Editing a nanobody against a bacterial STAS domain

The target is a STAS domain-containing protein from Terrabacteria group bacterium ANGP1.

Target sequence: MMDPLAAVRVILKGDVVVASLEGEVDLSNARDIREDILGSIPNTATGLILDLTNTSYLDSQGIQVLLDVTELLGVRHQRIRLIVPKDALIRQVLSLTSLLSALALDQTMEDALANFQAADL

Starting nanobody, numbered sequentially along its chain: QVQLQESGGGLVQAGGSLRLSCAASGSILLILGMGWYRQAPGKQRELVAHSRLGRPDRYADSVKGRFTISRDNAKNTVYLQMNSLKPEDTAVYYCNANAILDNGLAYDYWGQGTQVTVSS

Structure prediction before any mutation:
């Protein structure tokens, strides 16, 4: 069996789901990755930190996964933060999209946790 | 928006070579990836090779060592050098491009396909 192009690992930090996406997301796996992330988030969770530190590639389908997850959690009144290191290529890619302001980005897990708790709405 | 112009297909004997090319034109800010998929009759479309921004080129196991993808970024053009062709390489080959356009949106584009036929 071939190694998967990407993997999603999930842990809980209190009421927050932390999902780490490792590898590459493209047309071949985007739907499965989207389902893995969304399936990891119980309705009782405060929200999600999606850690992209080890995400090495996103194409248009991968970018759409980020947006779909963000929109669905917004509808469910669950918070989301994405960890994207400042010098990562995928941060540069996201900065060229008109959707950068719709994505809540942090550089580190520490920042994501702090900003997650500070975002009282 | 984006148009893909494919060329280089045709009929070749087993053991032979072909070179495919695909040029992307349009209002492109950045190519995230370009490459080739193929579809044989009765089978699903499968990856052949893809040149991806910031990553090593990706190849299907069945073509590793025989096919080489290359990219001319100045021309937004990708090439597929296919050597040691086998009858099982017979398929329609589709160019694929993933691009961020001038409007900041990211889209996936497909060429019309070019037939490659490898005879014994």
């Amino acid at each position: 069996m071939m190694d998967p192009l990407a993997a999603v690992r999930v842990i809980l930090k209190g009421d927050v789901v932390v999902a780490s996406l490792e590898g590459e997301v493209d047309l071949s796996n985007a739907r499965d990755i989207r389902e893995d992330i969304l399936g990891s988030i119980p309705n009782t969770a405060t929200g999600l930190i999606l850690d992209l530190t080890n995400t090495s590639y996103l194409d248009s389908q991968g970018i759409q996964v980020l947006l779909d997850v963000t929109e669905l959690l917004g509808v469910r009144h669950q918070r989301i933060r994405l960890i994207v290191p400042k010098d990562a290529l995928i941060r540069q890619v996201l900065s060229l999209t008109s959707l950068l302001s719709a994505l809540a980005l942090d550089q580190t897990m520490e920042d994501a946790l702090a900003n997650f708790q500070a975002a009282d709405l | 928006q984006v148009q893909l112009q494919e060329s280089g297909g045709g009929l070749v004997q087993a053991g032979g070579s072909l070179r495919l090319s695909c040029a992307a034109s349009g209002s492109i800010l950045l190519i995230l990836g370009m490459g080739w998929y193929r579809q044989a009759p009765g089978k699903q479309r499968e990856l052949v090779a893809h040149s991806r921004l910031g990553r090593p080129d990706r190849y299907a196991d069945s073509v590793k060592g025989r096919f080489t993808i290359s990219r001319d970024n100045a021309k937004n053009t990708v090439y597929l050098q296919m050597n040691s062709l086998k009858p099982e390489d017979t398929a329609v080959y589709y160019c694929n491009a993933n691009a961020i356009l001038d409007n900041g949106l990211a889209y996936d584009y497909w060429g019309q396909g070019t037939q490659v036929t490898v005879s014994s």

Every structure and every statement about binding here comes from computation, with no experimental measurement behind it.

The first candidate carries Y107→E in the binder's CDR3, and its predicted binding rises. Tyrosine and glutamate alike only graze target S60. The differences appear nearby, where binder I100 now rests against target T97 and binder D108 forms a hydrogen bond to target Q61. The benefit may therefore be indirect, through the way the loop settles. This design becomes the current lead.

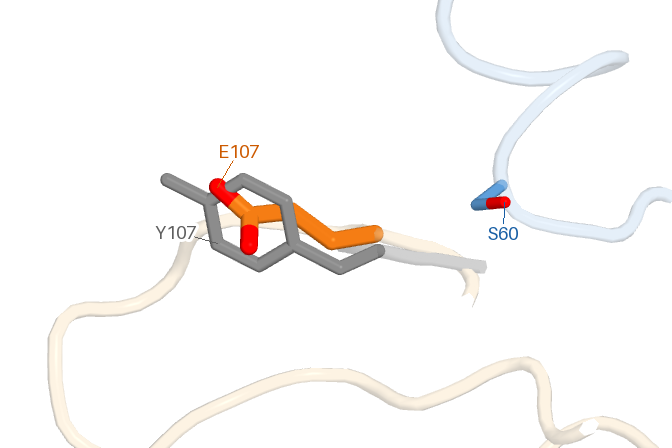
Y107→E near target S60, with the old side chain in gray, the new one in orange and target residues in blue. Dashes in these pictures mark polar contacts in a single prediction; only those that persist from model to model count as bonds in the text.

The next candidate makes the edit R52→P in CDR2, and predicted affinity is about level with the current lead. Proline keeps the arginine's contact with target Y57 but gives up its salt bridge to target E24. Binder L53 also loses its packing against target L89, and binder D108 comes close to the like-charged target D59. The salt bridge seems dispensable, perhaps because binder R55 also pairs with E24. The edit is not kept.

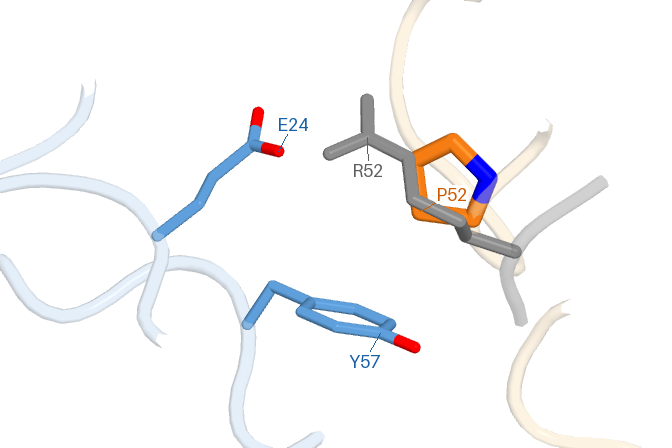
R52→P with target E24 and Y57.

Under L32→G and G33→R together in CDR1, predicted affinity goes down sharply. The complex cannot be modelled reliably, so there are no new contacts to read. In the current lead, binder L32 lies against target D59 and V93 and makes a backbone hydrogen bond to target Y57, while G33 only brushes Y57. Glycine could remove that packing and loosen the backbone, and arginine could crowd its neighbours, but this pair cannot separate the effects. Both edits are dropped.

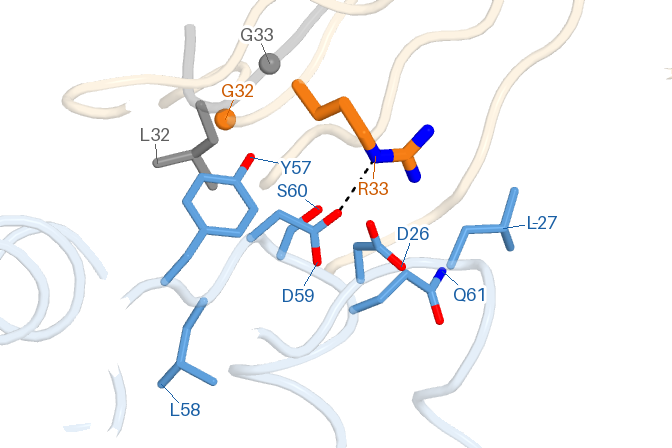
L32→G and G33→R with target residues including Y57, L58 and D59.

The G104→Y candidate, edited in CDR3, is predicted to bind the target much worse. The glycine makes a backbone-to-backbone hydrogen bond with target S98. Tyrosine preserves it and adds packing against target L96, T97 and S98, so the contacts do not explain the loss. Glycine can adopt backbone angles that strain other residues, and the loop may depend on that freedom. G104 stays.

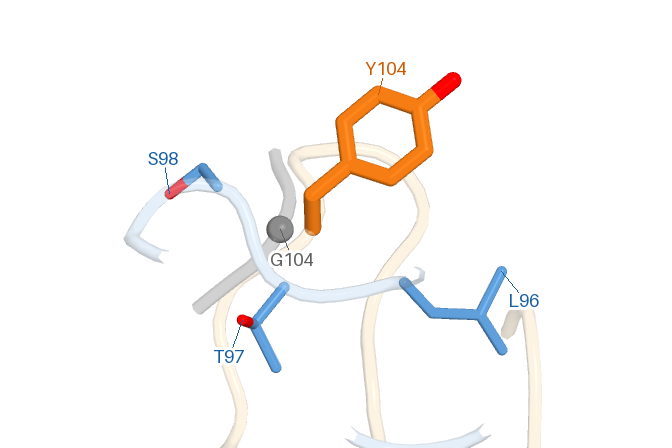
G104→Y with target L96, T97 and S98.

With N98→G, I100→M and G104→A combined in CDR3, predicted affinity is severely compromised, and no dependable binding arrangement emerges. All the edited positions touch the target in the current lead. Binder N98 meets target D59 and hydrogen-bonds to the side chain and backbone of target S60, I100 nestles against target V93, L96 and T97, and G104 pairs with the backbone of target S98. Losing the polar side chain, reshaping the hydrophobic one or restricting the backbone could each matter. None of the edits is retained.

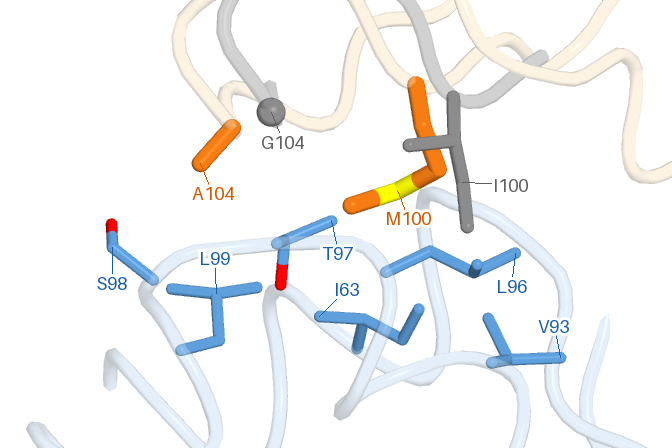
I100→M and G104→A with target residues including V93, L96, T97 and S98.

Given N98→D and A99→V in CDR3, predicted binding rises. Aspartate keeps the hydrogen bonds to target S60 and fits against both S60 and D59, although it brings a negative charge close to that acidic target residue. A carboxylate is a strong acceptor for hydroxyl and backbone NH groups, which may outweigh the repulsion. Neither alanine nor valine at binder position 99 touches the target consistently, and binder D108 loses its bond to target Q61. The gain belongs to the pair, and both edits enter the current lead.

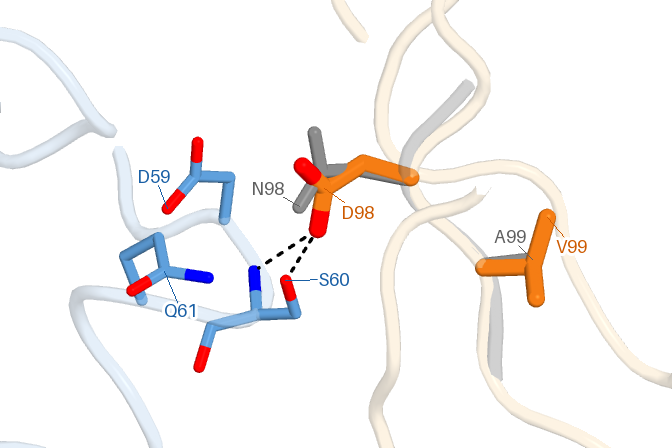
N98→D and A99→V with target D59, S60 and Q61.

The candidate with A106→H in CDR3 shows a large loss of predicted affinity. Where alanine simply sits against target S60, histidine reaches target D59, S60, I63 and T97 and hydrogen-bonds to the S60 backbone. Binder R52 gains a salt bridge to target D26, and binder D98 a hydrogen bond to target Y57. CDR1, however, gives way: binder L30 leaves target L96, and L32 loses its backbone bond to Y57 and its contact with D59. The larger side chain appears to shift the binder out of a better fit, and the alanine is kept.

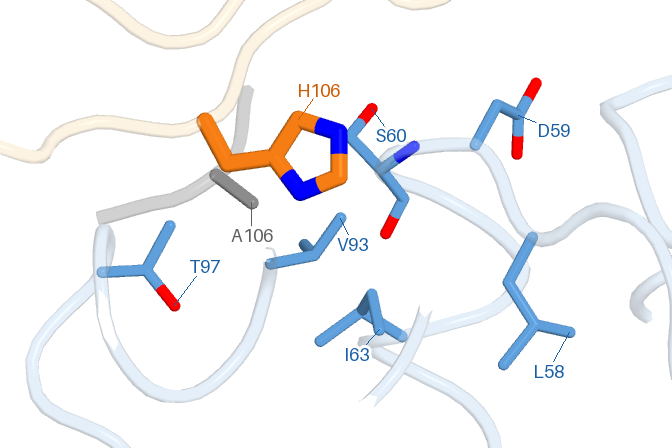
A106→H with target residues including D59, S60, I63 and T97.

Under L30→E in CDR1, predicted affinity holds steady. Glutamate lies against target L96 as leucine does. Its methylene groups can plausibly supply this contact while the charged tip stays in solvent, so the position need not be strictly hydrophobic. The current lead keeps L30.

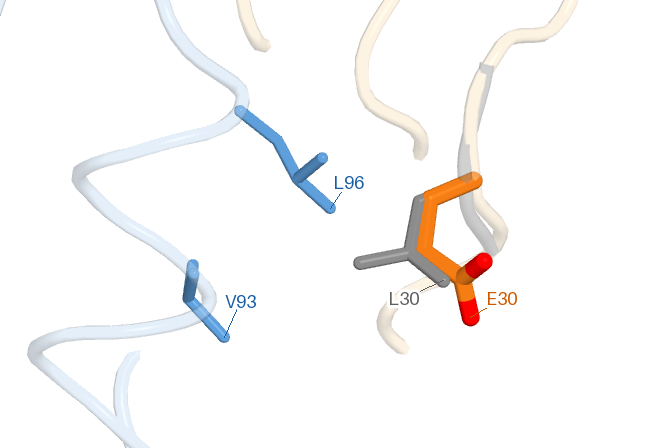
L30→E with target V93 and L96.

The candidate carrying G33→R alone is predicted to bind about as well as the current lead. Glycine only skims target Y57, whereas arginine lies along target D59 and forms a salt bridge with it. The cost of desolvating and ordering a long charged side chain may cancel the benefit. This tolerance points to L32→G as the likelier cause of the earlier CDR1 loss, though the background has since changed. The edit is not carried forward.

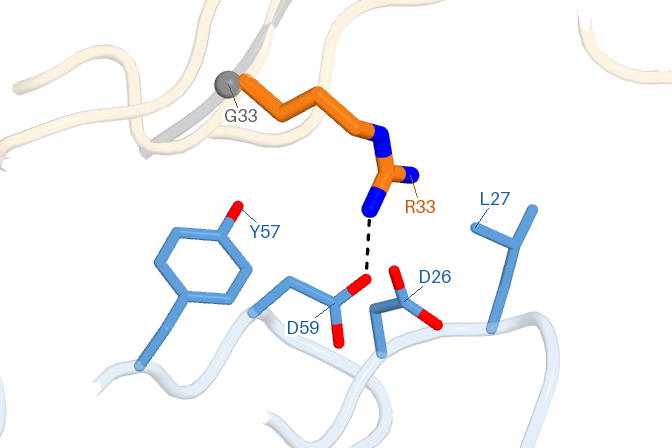
G33→R with target D26, L27, Y57 and D59.

With L29→R in CDR1, R52→P in CDR2 and N103→D in CDR3, predicted affinity is improved. Arginine keeps the leucine's contact with target L96 and adds a hydrogen bond to its backbone, a suitable task for a long side chain ending in donor groups. Proline again gives up the salt bridge to target E24 while staying against target Y57. Binder position 103 only grazes target S98 before and after. Elsewhere, binder H50 settles against Y57, R55 rests against E24, and D108 regains its bond to target Q61. Since R52→P alone was neutral earlier, the new R29 bond is a plausible contributor, but no candidate isolates it. All three edits join the current lead.

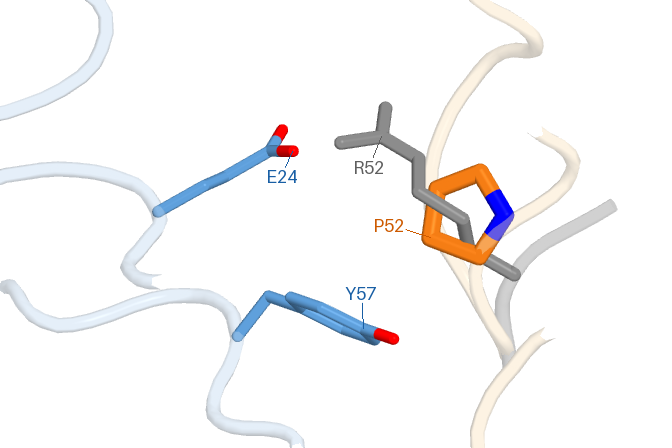
R52→P with target E24 and Y57.

Given H50→L in CDR2 and A106→T in CDR3, predicted binding drops. Leucine loses the histidine's contact with the ring of target Y57 and merely brushes target D26. Threonine meets target S60 as alanine does. Binder framework residues Y37 and W110 both come away from target L27, and binder D108 loses its bond to target Q61. Extra bulk at position 106 may again displace the binder, although the loss of the histidine ring could be equally responsible. Neither edit is kept.

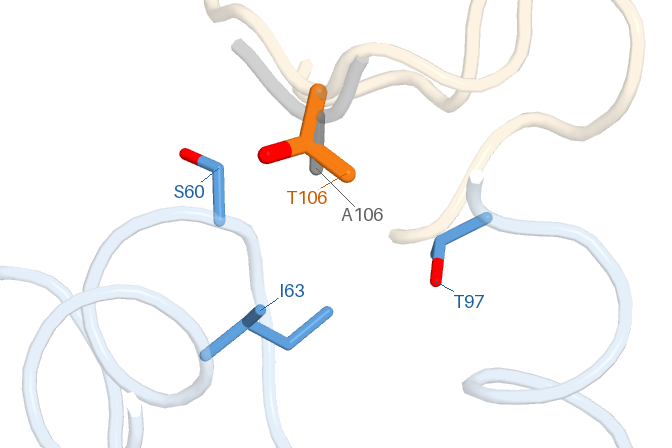
A106→T with target S60, I63 and T97.

The candidate with D98→N, which restores the original CDR3 residue, suffers a large loss of predicted affinity. Asparagine keeps the hydrogen bonds to target S60 and replaces the like-charge approach to target D59 with a hydrogen bond, although it packs less against S60. These contacts offer little explanation for so large a fall. The carboxylate may be the better partner for S60, or may help to shape the loop. Because binder V99 is unchanged, the result shows that aspartate itself matters in this background, and D98 stays.

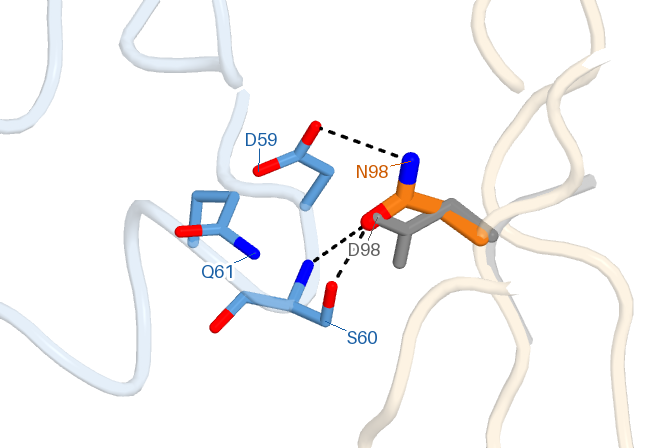
D98→N with target D59, S60 and Q61.

Under G104→L, L105→D and E107→N in CDR3, predicted affinity goes down. Leucine at binder position 104 retains the backbone bond to target S98 and adds contact with target T97 and S98. Positions 105 and 107 remain marginal, near target S98 and S60 respectively. The losses fall in CDR1, where binder R29 and L30 both release target L96 and the R29 hydrogen bond disappears. This fits a preference for glycine at 104, though the other edits may share the responsibility. The current lead is unchanged.

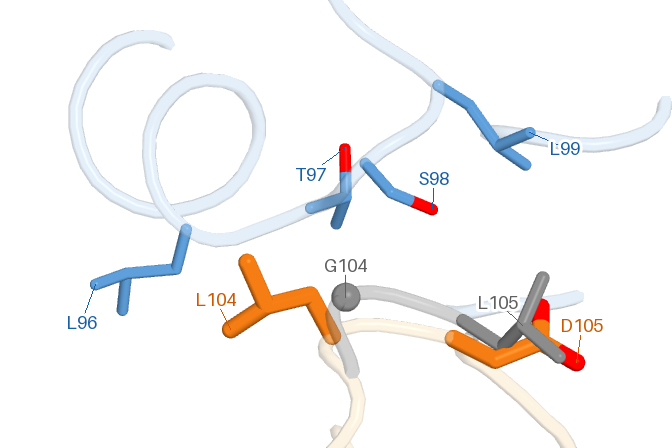
G104→L and L105→D with target L96, T97, S98 and L99.

The candidate combining R29→Y in CDR1, L53→D in CDR2 and L105→W in CDR3 is predicted to bind the target worse. Tyrosine still touches target L96 but lacks the arginine's bond to its backbone. Aspartate at binder position 53 keeps only a glancing contact with target Y57, and tryptophan at 105 finds no lasting partner. Binder H50 gains a hydrogen bond to target D26, but L30 leaves target L96 and G104 loses its backbone bond to target S98. A weaker hold on this stretch of the target is a reasonable explanation, though it cannot be assigned to one edit. All are set aside.

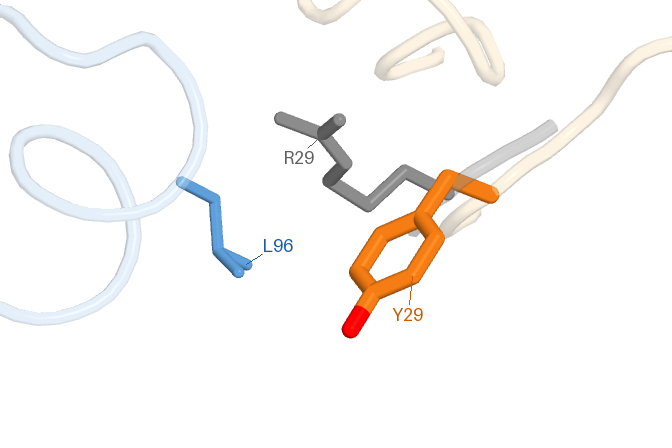
R29→Y with target L96.

With R29→F in CDR1 and D98→H in CDR3, predicted affinity is heavily compromised, and the modelled complex is too uncertain to give contacts. Phenylalanine has no side-chain donor to replace the bond from binder R29 to the backbone of target L96. Histidine puts a bulkier ring where the carboxylate of binder D98 engages target S60. Either change could disturb the interface, and neither is kept.

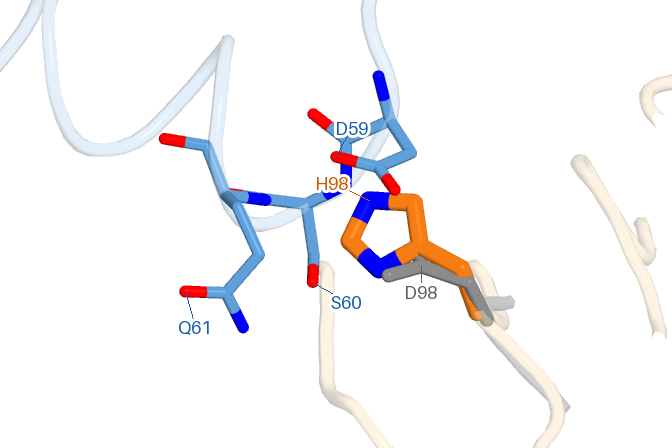
D98→H with target D59, S60 and Q61, shown with the variant laid onto the earlier design's pose.

The best design overall carries L29→R, R52→P, N98→D, A99→V, N103→D and Y107→E. It is predicted to bind far better than the starting nanobody, and its interface is modelled with confidence.

Final sequence: QVQLQESGGGLVQAGGSLRLSCAASGSIRLILGMGWYRQAPGKQRELVAHSPLGRPDRYADSVKGRFTISRDNAKNTVYLQMNSLKPEDTAVYYCNADVILDDGLAEDYWGQGTQVTVSS

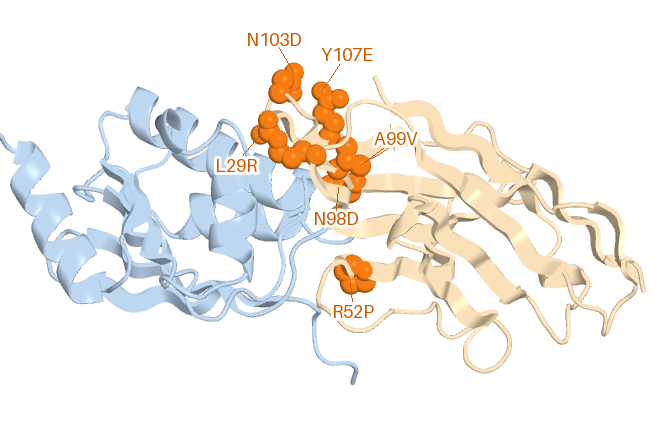
The whole final complex, with the target in pale blue, the binder in pale orange and the side chains that differ from the start as orange spheres.

Against this target, the predictions favor a binder that holds both the Y57 to Q61 stretch and the L96 to S98 stretch. Target S60 is best served by a compact acceptor at binder position 98, with aspartate preferred despite the neighbouring target D59, and by a small alanine at 106. Binder L32 supplies hydrophobic packing against target V93 and a backbone bond to target Y57, whose side chain is flanked by binder H50, P52 and R55. Target L96 takes aliphatic contact from binder positions 29, 30 and 100, with arginine at 29 also bonding to its backbone, and glycine at 104 pairs with the backbone of target S98. In the final model, binder R55 and R58 meet the acidic target E24 and D26, and framework Y37 and W110 cover target L27, though none of these was edited.

The predictions argue against larger side chains at binder positions 104 and 106, against replacing D98, and, less directly, against shrinking L32 or placing an aromatic ring at 29. They tolerate glutamate at 30, arginine at 33 and proline at 52. An added salt bridge or a broader contact surface does not by itself improve predicted binding, and the favored designs keep CDR1 and CDR3 seated on the target together.